The starting design is a 66-residue minibinder with three helices, modelled against a transglycosylase SLT domain-containing protein from Alphaproteobacteria. Every structure and outcome here is a computational prediction, and none comes from an assay.

Target sequence: MMGRRAALLMMAGALAGCAAAGRAPEPVLARSQPPSGGSGIHALVDQQAAALGIPRELMHRVVRSESSYNPAARNGPYLGLMQIHPQTARTMGFRGRPEELLDPVTNLTYGGRYLRGAWIVANGDMDRAIGWYRRGYYYEARNRGLLVETGLASRERR

Starting binder sequence: QDEEDEIEFWHLVQQLSGPGPDPKEKDKLIEIGMEQMKNFIKSGRVDKEMRFLMEQFKKVLERRLQ

Computed backbone of the complex, before any changes:
Amino acid sequence: MMGRRAALLMMAGALAGCAAAGRAPEPVLARSQPPSGGSGIHALVDQQAAALGIPRELMHRVVRSESSYNPAARNGPYLGLMQIHPQTARTMGFRGRPEELLDPVTNLTYGGRYLRGAWIVANGDMDRAIGWYRRGYYYEARNRGLLVETGLASRERR
Amino acid sequence: QDEEDEIEFWHLVQQLSGPGPDPKEKDKLIEIGMEQMKNFIKSGRVDKEMRFLMEQFKKVLERRLQ
Repeated sequence: MMGRRAALLMMAGALAGCAAAGRAPEPVLARSQPPSGGSGIHALVDQQAAALGIPRELMHRVVRSESSYNPAARNGPYLGLMQIHPQTARTMGFRGRPEELLDPVTNLTYGGRYLRGAWIVANGDMDRAIGWYRRGYYYEARNRGLLVETGLASRERR
Repeated sequence: QDEEDEIEFWHLVQQLSGPGPDPKEKDKLIEIGMEQMKNFIKSGRVDKEMRFLMEQFKKVLERRLQ
């Protein structure tokens, strides 16, 4: 597959990118250079919450409780700002290497998608959404016909 | 189909391994997991990825029920 080669090409492009072809694509989120420091992480959380259509306060509460806004946080297999498991991120569409989840933008993108699903399952209740985010909500979503809406699957399962 | 079943079982194991829902909710998930394991064994298609997940489920079960 292209995963390892794509990652190596991206790294090589970043290191030598100014000379190569001059047309290296920048993802939309990467073009918005992540702010440095803690206040910059807060702005990035705000931006991602708005993009996902979830309350800023919800996303901030999760980031604060999971990592204290530390993008390098690790706890066993859980990574970064939102302490997302690589397989959960993969379910949300992530196809990179697990270490890329230590990048703030990457982490908030895929962790944010998972939190949005928790928000849907919680019917807009913030405390319940945080609970679902922590516990996992796959079977709740499946039982309610919400696998597609939450992004957990491409089709419903009976 | 096998991939979706593996993903589903993976989520079950993670939900059982993490900070809990209440014990009643975990009992429901354990019942689902036992049924899924029975179906995997009956199908005769248990690859090494699924065996790994089934062992993790077994460890979760041993910790939570004993």

The binder's first helix lies along the target. Its acidic E4, D5 and E8 form salt bridges with the target's R155, R157 and R142, while W10 rests against target H85 and Q87. Binder E8, H11, L12 and Q15 gather around target Y138 and Y139, and the second helix reaches Y139 through L29, I32 and Q36. Each step mutates the binder and compares the result with the best design so far.

Problem: Is predicted binding better after E8→D, or not?

Solution: Not. It's worse. E8 lies against target Y138 and Y139, hydrogen-bonds to Y138 and forms salt bridges with R142 and R157. With aspartate, the binder cannot be placed reliably. The charge is the same but the side chain is one carbon shorter, which suggests that reach matters here.

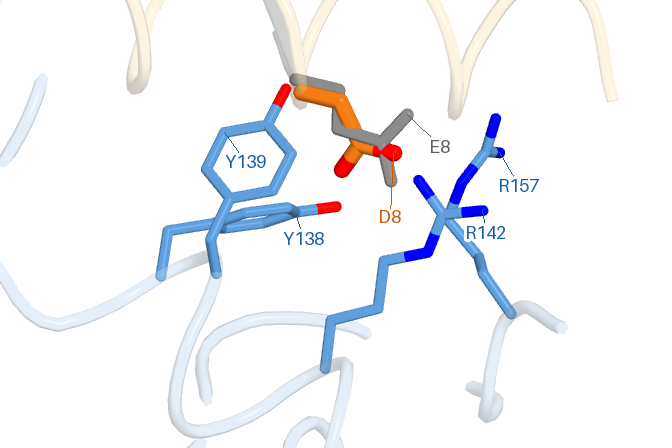
E8→D laid onto the earlier pose near target Y138, Y139, R142 and R157, with the old side chain gray, the new one orange and target residues blue. Only one of the repeated predictions is pictured each time, with dashes for its possible hydrogen bonds; the description keeps to bonds found in a majority of the models.

Problem: If we introduced Q36→L, should we expect the binder to improve?

Solution: Yes, improvement is expected, and L36 is carried forward. Q36, in the second helix, hydrogen-bonds to target Y139, whereas leucine makes no lasting contact with the target. The contacts do not explain the gain, though leucine may help stabilize the helix.

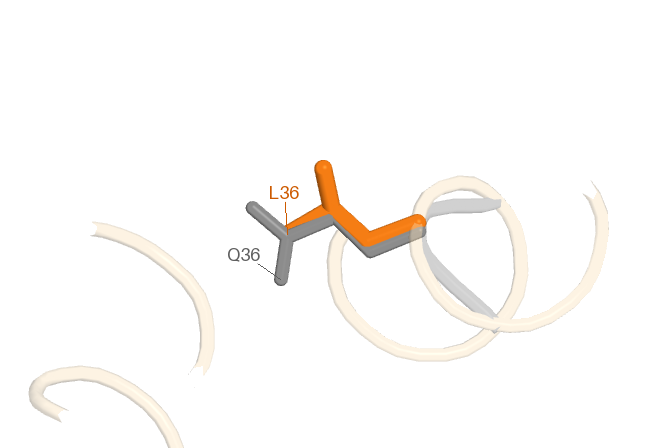
Q36→L, with the old binder laid onto the new pose and no target residue near enough to draw.

Problem: Does W10→Q + Q15→W + I32→D make this a better binder in the model?

Solution: No, a far worse one, and its position becomes uncertain. The mutations remove the ring that meets target H85 and Q87, put bulk where Q15 touches target G136 and bonds to the Y138 backbone, and place a charge beside target Y139. Any of them could contribute.

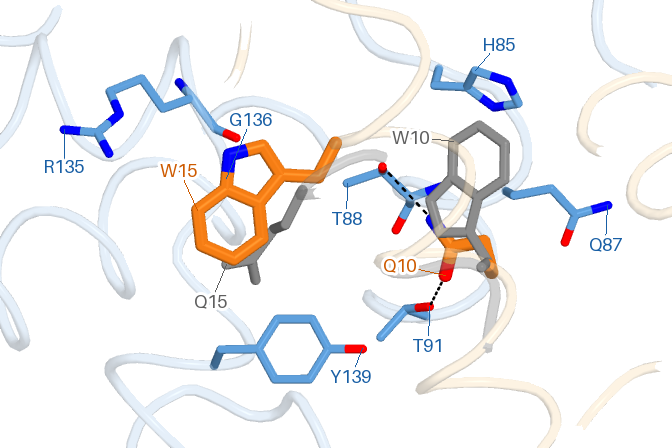
Q15→W and W10→Q, with target H85, Q87, R135, G136 and Y139.

Problem: Statement: E4→K would impair predicted recognition of the target. True?

Solution: True, recognition would be badly impaired. In the best design so far, E4 touches target A153 and hydrogen-bonds to S154, including its backbone. The lysine variant has no dependable placement. Lysine cannot accept hydrogen bonds, and nearby target R155 and R157 probably repel its positive charge.

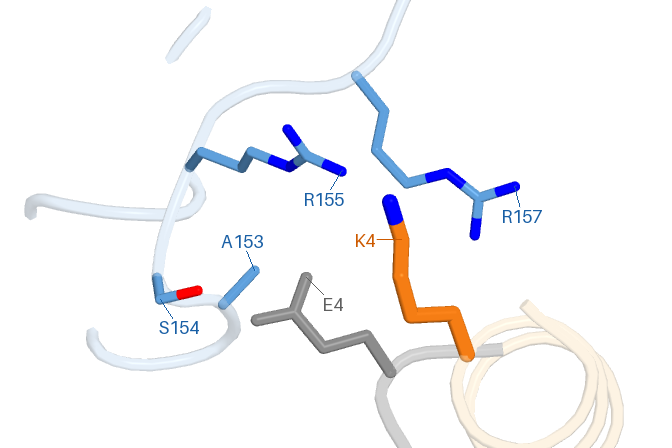
E4→K beside target A153, S154, R155 and R157.

Problem: How would binding to the target shift if the binder took on E4→L?

Solution: It is predicted to weaken greatly. Leucine leans on target R155 and gives up the A153 contact and the S154 hydrogen bonds. The binder moves, and E8 gains packing against target R157. Since a neutral side chain also fares badly, avoiding repulsion seems insufficient: this loop appears to favor an acidic, hydrogen-bonding partner.

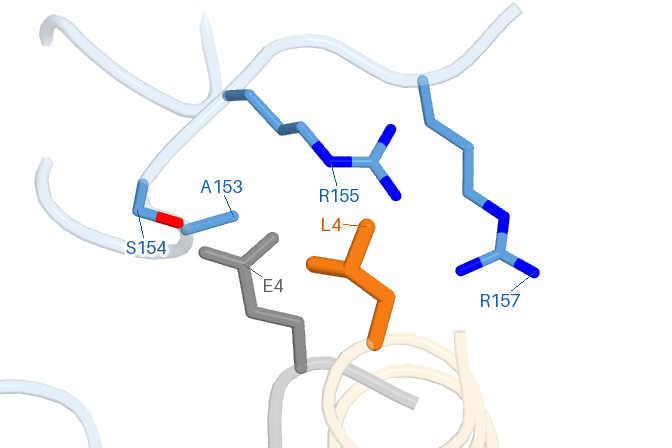
E4→L beside target A153, S154, R155 and R157.

Problem: Is modelled binding better after Q15→S + I32→V + E49→R, or not?

Solution: Not. It's much worse. S15 bonds to the backbone of target R135 in place of Y138, and binder Q14 gains a hydrogen bond to target Y78. However, the smaller V32 only grazes target Y139. In the third helix, E49 brushes target Q87, while its replacement sits close to target R90. Lost packing and repulsion between arginines are both plausible costs.

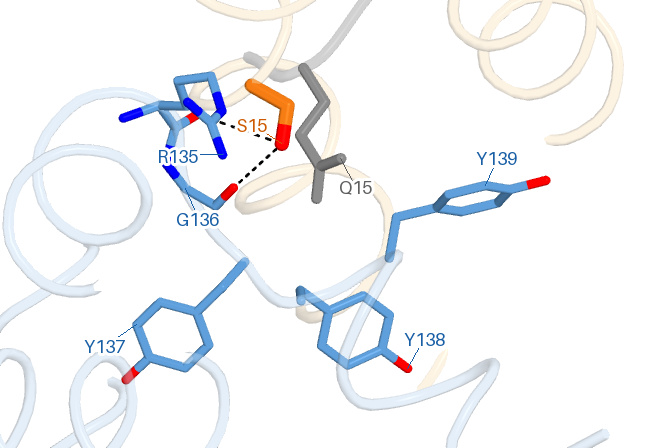
Q15→S with the target stretch from R135 to Y139.

Problem: If we introduced H11→F + G18→N + L29→M, should we expect the binder to improve?

Solution: No, expect a decline. F11 trades histidine's hydrogen bond to target T91 for broader packing against T88, T91, Y114, Y138 and L152. N18, in a loop, skims target R134 and R135, and M29 loses leucine's hold on target Y139. The binder also shifts, bringing E6 into a salt bridge with target R4, W10 against target M11, and R45 near the like-charged target R4. This step cannot separate the mutations' effects.

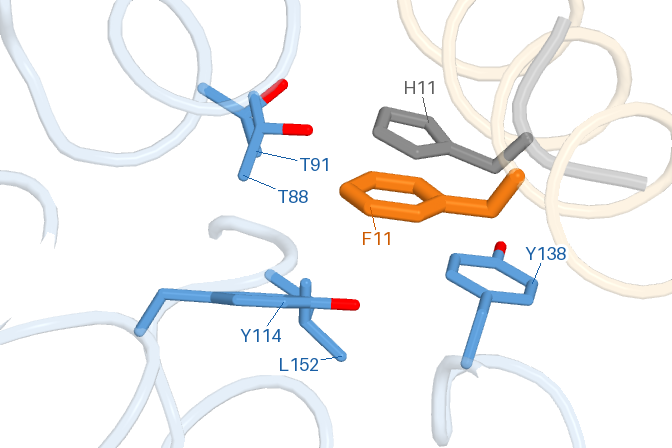
H11→F with target T88, T91, Y114, Y138 and L152, the old binder laid onto the new pose.

Problem: Does I32→D make this a better binder, as predicted?

Solution: No, a worse one. Aspartate forms a salt bridge with target R142, but isoleucine's packing against Y139 is lost and the binder moves. The new charge pair apparently does not make up for the nonpolar contact.

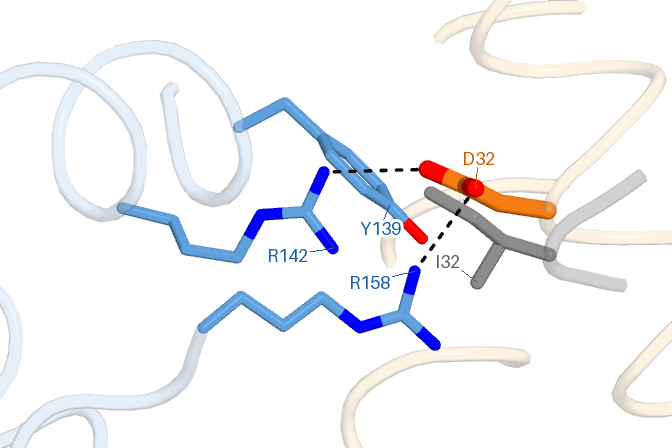
I32→D near target Y139, R142 and R158.

Problem: Statement: E8→F would impair modelled recognition of the target. True?

Solution: True, and severely. E8 now hydrogen-bonds to target Y139 while still touching both tyrosines and pairing with R142 and R157. With phenylalanine, the model finds no convincing arrangement. A ring might suit the tyrosines, but it cannot supply the hydrogen bond or the salt bridges.

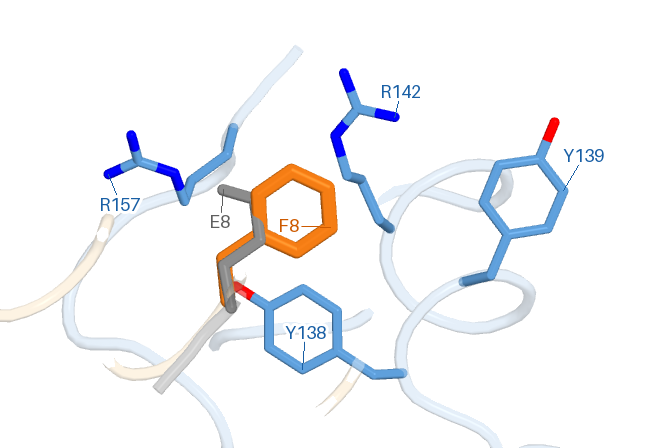
E8→F among target Y138, Y139, R142 and R157.

Problem: How would binding shift if the binder took on E8→L?

Solution: It would likely weaken sharply, and the placement is again uncertain. Leucine is closer to glutamate in size, so excess bulk is unlikely to be the whole trouble with phenylalanine. Both lack the carboxylate that pairs with the target's arginines.

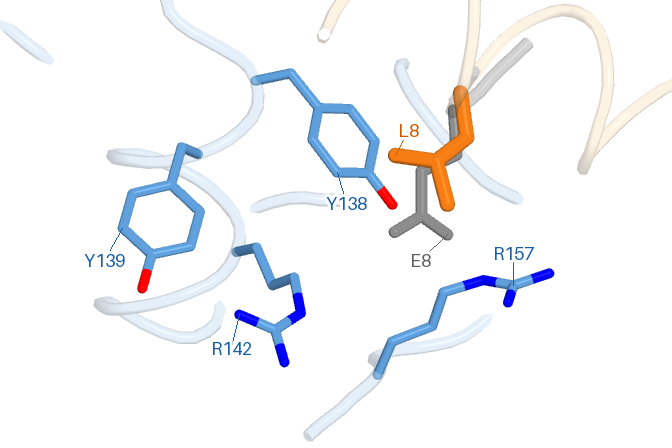
E8→L among target Y138, Y139, R142 and R157.

Problem: Is predicted binding better after E8→F + L29→W + I32→E, or not?

Solution: Not. It's far worse, with no trustworthy pose. All three original residues touch target Y139. E8→F is already damaging alone, so this says little about the larger W29 or the charged E32, except that together they do not rescue it.

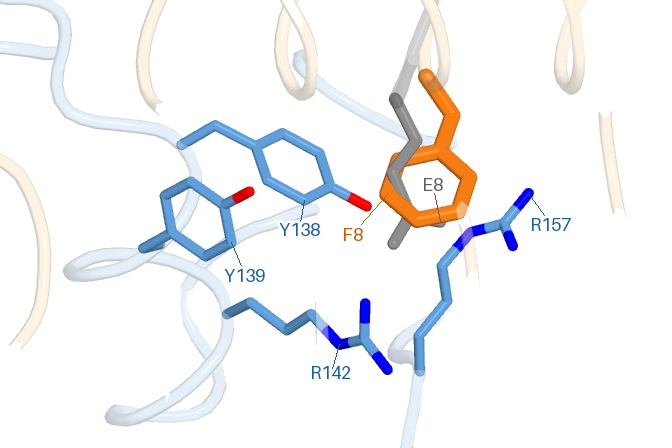
E8→F, from the combined variant, with target Y138, Y139, R142 and R157.

Problem: If we introduced R63→E, should we expect the binder to improve?

Solution: No, expect no meaningful change, so R63 stays. The pose moves, but neither side chain at this third-helix position keeps contact with the target. That probably explains why reversing the charge matters so little.

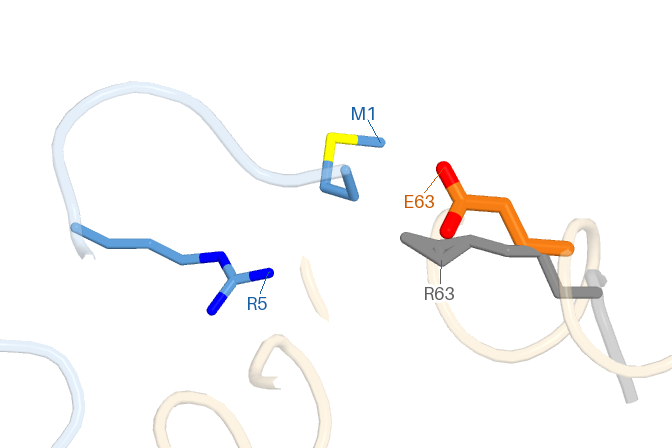
R63→E with target M1 and R5.

Problem: Does E4→K + E8→Q + L12→I make this a better binder in the model?

Solution: No, a far worse one that cannot be positioned with confidence. Two negative charges vanish near the target's arginines, a positive one appears, and the leucine against target Y139 changes shape. E4→K alone causes a large decline, so the effects of Q8 and I12 remain unknown.

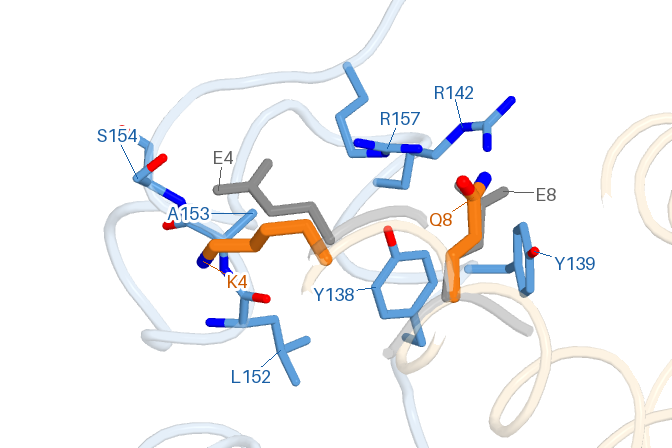
E8→Q and E4→K laid onto the earlier pose, near target Y138, Y139, R142, S154 and R157.

Problem: Statement: W10→H + L29→R + E49→L would impair predicted recognition. True?

Solution: True, recognition would suffer greatly, and no clear pose emerges. Histidine offers target H85 and Q87 a smaller ring, arginine replaces a nonpolar contact with target Y139, and leucine alters a position that only brushes target Q87. The first two seem likelier causes, but none is tested alone.

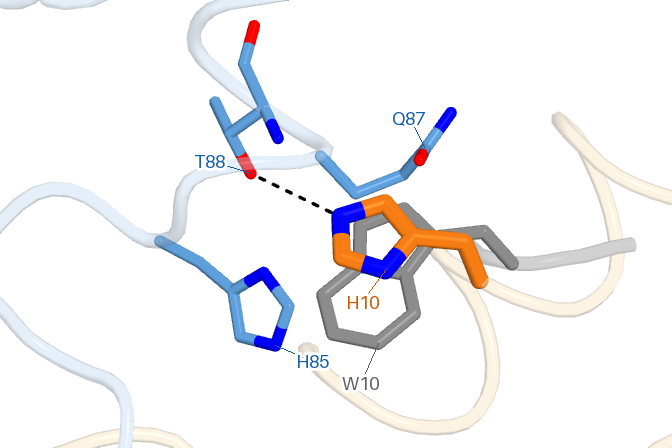
W10→H beside target H85, Q87 and T88.

Problem: How would binding shift if the binder took on H11→F?

Solution: It would probably strengthen, and F11 joins L36 in the best design so far. Histidine hydrogen-bonds to target T91 and touches T91 and Y138. Phenylalanine loses the bond but keeps that packing and extends it to Y114 and L152, so this largely nonpolar pocket seems to prefer a nonpolar ring. The earlier decline with F11 therefore probably arises from its combination with G18→N and L29→M.

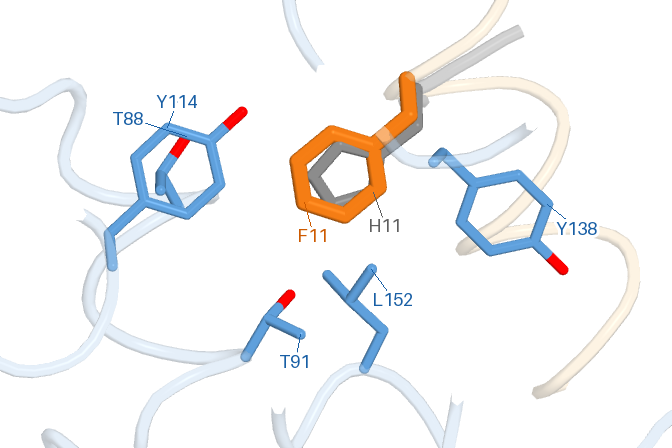
H11→F among target T88, T91, Y114, Y138 and L152.

Problem: Is predicted binding better after E4→D + G18→N + P21→M, or not?

Solution: Better, yes, and all three are kept. In the F11 design, E4 forms salt bridges with target R155 and R157. The shorter D4 retains the charge but instead touches A153 and hydrogen-bonds to S154 and its backbone. N18 adds a hydrogen bond to the backbone of target R135, where glycine has no stable contact. Loop position 21 stays clear of the target before and after. The gain belongs to the set, since no mutation is isolated.

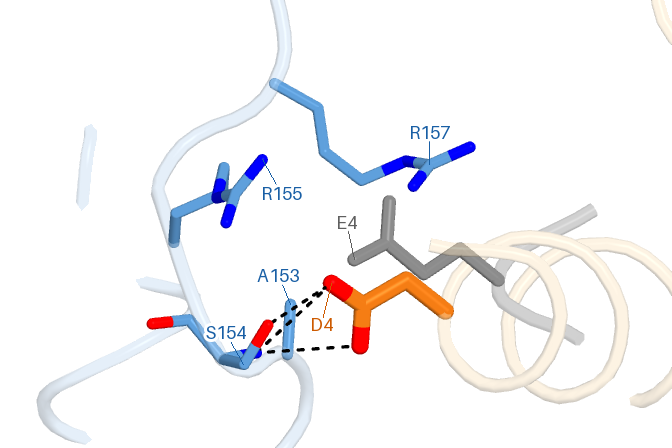
E4→D beside target A153, S154, R155 and R157.

Problem: If we introduced I7→E, should we expect the binder to improve?

Solution: No, expect a steep decline. I7, in the first helix, rests on target T91, and glutamate keeps that contact and adds a hydrogen bond. But the binder shifts: Q15 gains bonds to the backbone of target Y138 and Y139, while D4 loses its grip on A153 and S154. A charge here seems to unsettle the helix's seating, at a cost the new bonds do not repay.

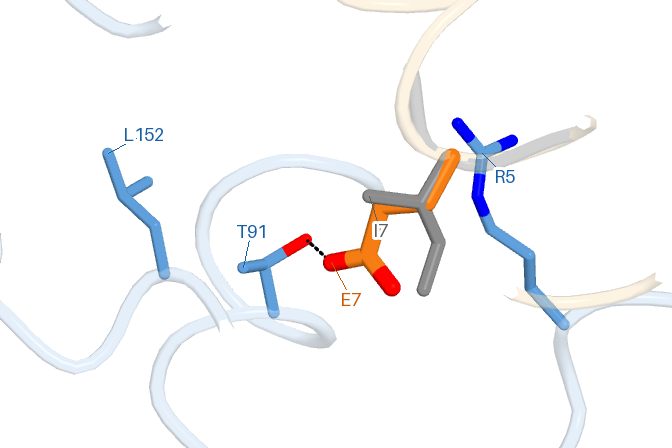
I7→E near target R5, T91 and L152, the old binder laid onto the new pose.

Problem: Does W10→A make this a better binder, as modelled?

Solution: No, a worse one. Tryptophan covers target H85 and Q87, whereas alanine scarcely reaches Q87 and the binder moves. The broad ring probably helps hold this side of the interface in place.

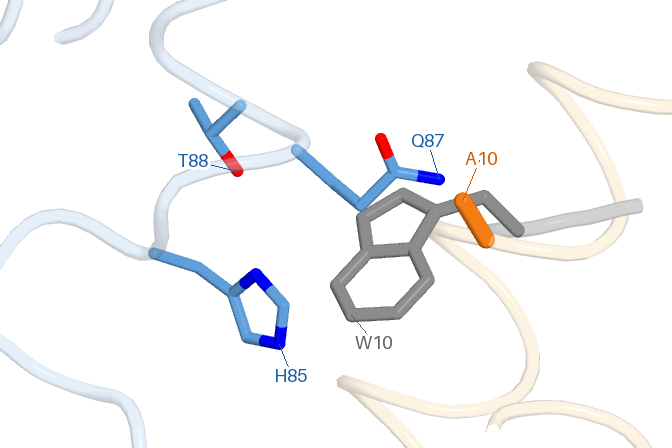
W10→A beside target H85, Q87 and T88.

Problem: Statement: E8→L would impair predicted recognition in the current design. True?

Solution: True, it would be heavily impaired, and the binder has no reliable placement. E8 still links target Y138, Y139, R142 and R157. The improvements elsewhere apparently cannot replace its salt bridges and hydrogen bond.

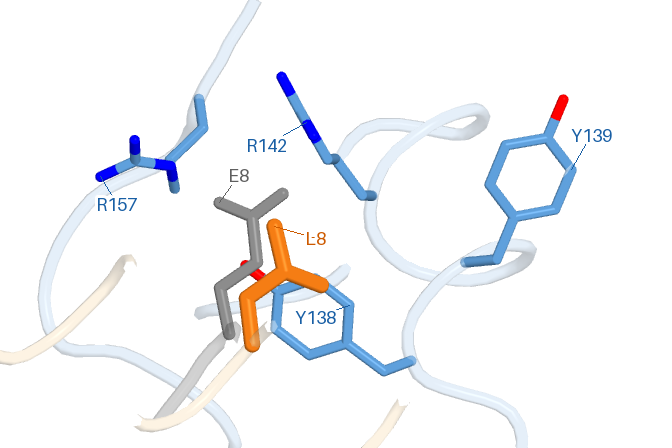
E8→L in the current design, with target Y138, Y139, R142 and R157.

The best design overall carries E4→D + H11→F + G18→N + P21→M + Q36→L. It is predicted to bind far better than the starting design, with a confidently modelled interface.

Final binder sequence: QDEDDEIEFWFLVQQLSNPGMDPKEKDKLIEIGMELMKNFIKSGRVDKEMRFLMEQFKKVLERRLQ

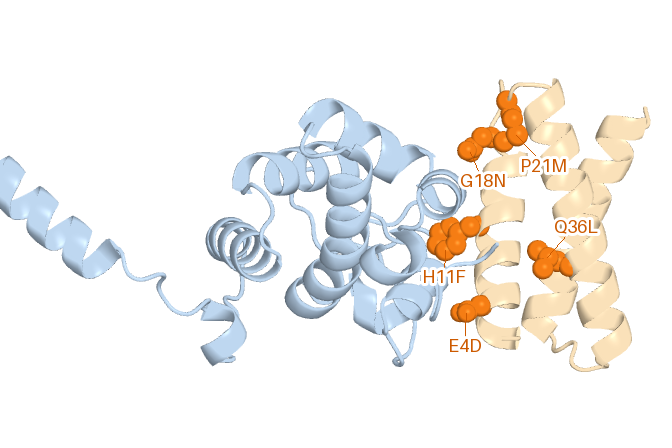
The whole final complex, with the target pale blue, the binder pale orange and the side chains that differ from the start as orange spheres.

For this target, the predictions favor a first helix that combines acidic and nonpolar side chains. Binder position 8 needs glutamate, which reaches target R142 and R157 while lying against Y138 and Y139; aspartate, leucine and phenylalanine all do worse. Position 4 favors an acid near target S154, with D5 pairing with target R157. The preferred nonpolar residues are isoleucine at 7 against target T91, tryptophan at 10 over H85 and Q87, and phenylalanine at 11 among T91, Y114, Y138 and L152.

Binder L12 and L29 cover target Y139, and N18 bonds to the target R135 backbone, though their individual contributions are untested. Leucine is favored over glutamine at 36 despite making no steady contact. The predictions argue against lysine or leucine at 4, a small side chain at 10, and acids at 7 or 32, where a new hydrogen bond or salt bridge comes with a shifted pose and weaker computed binding.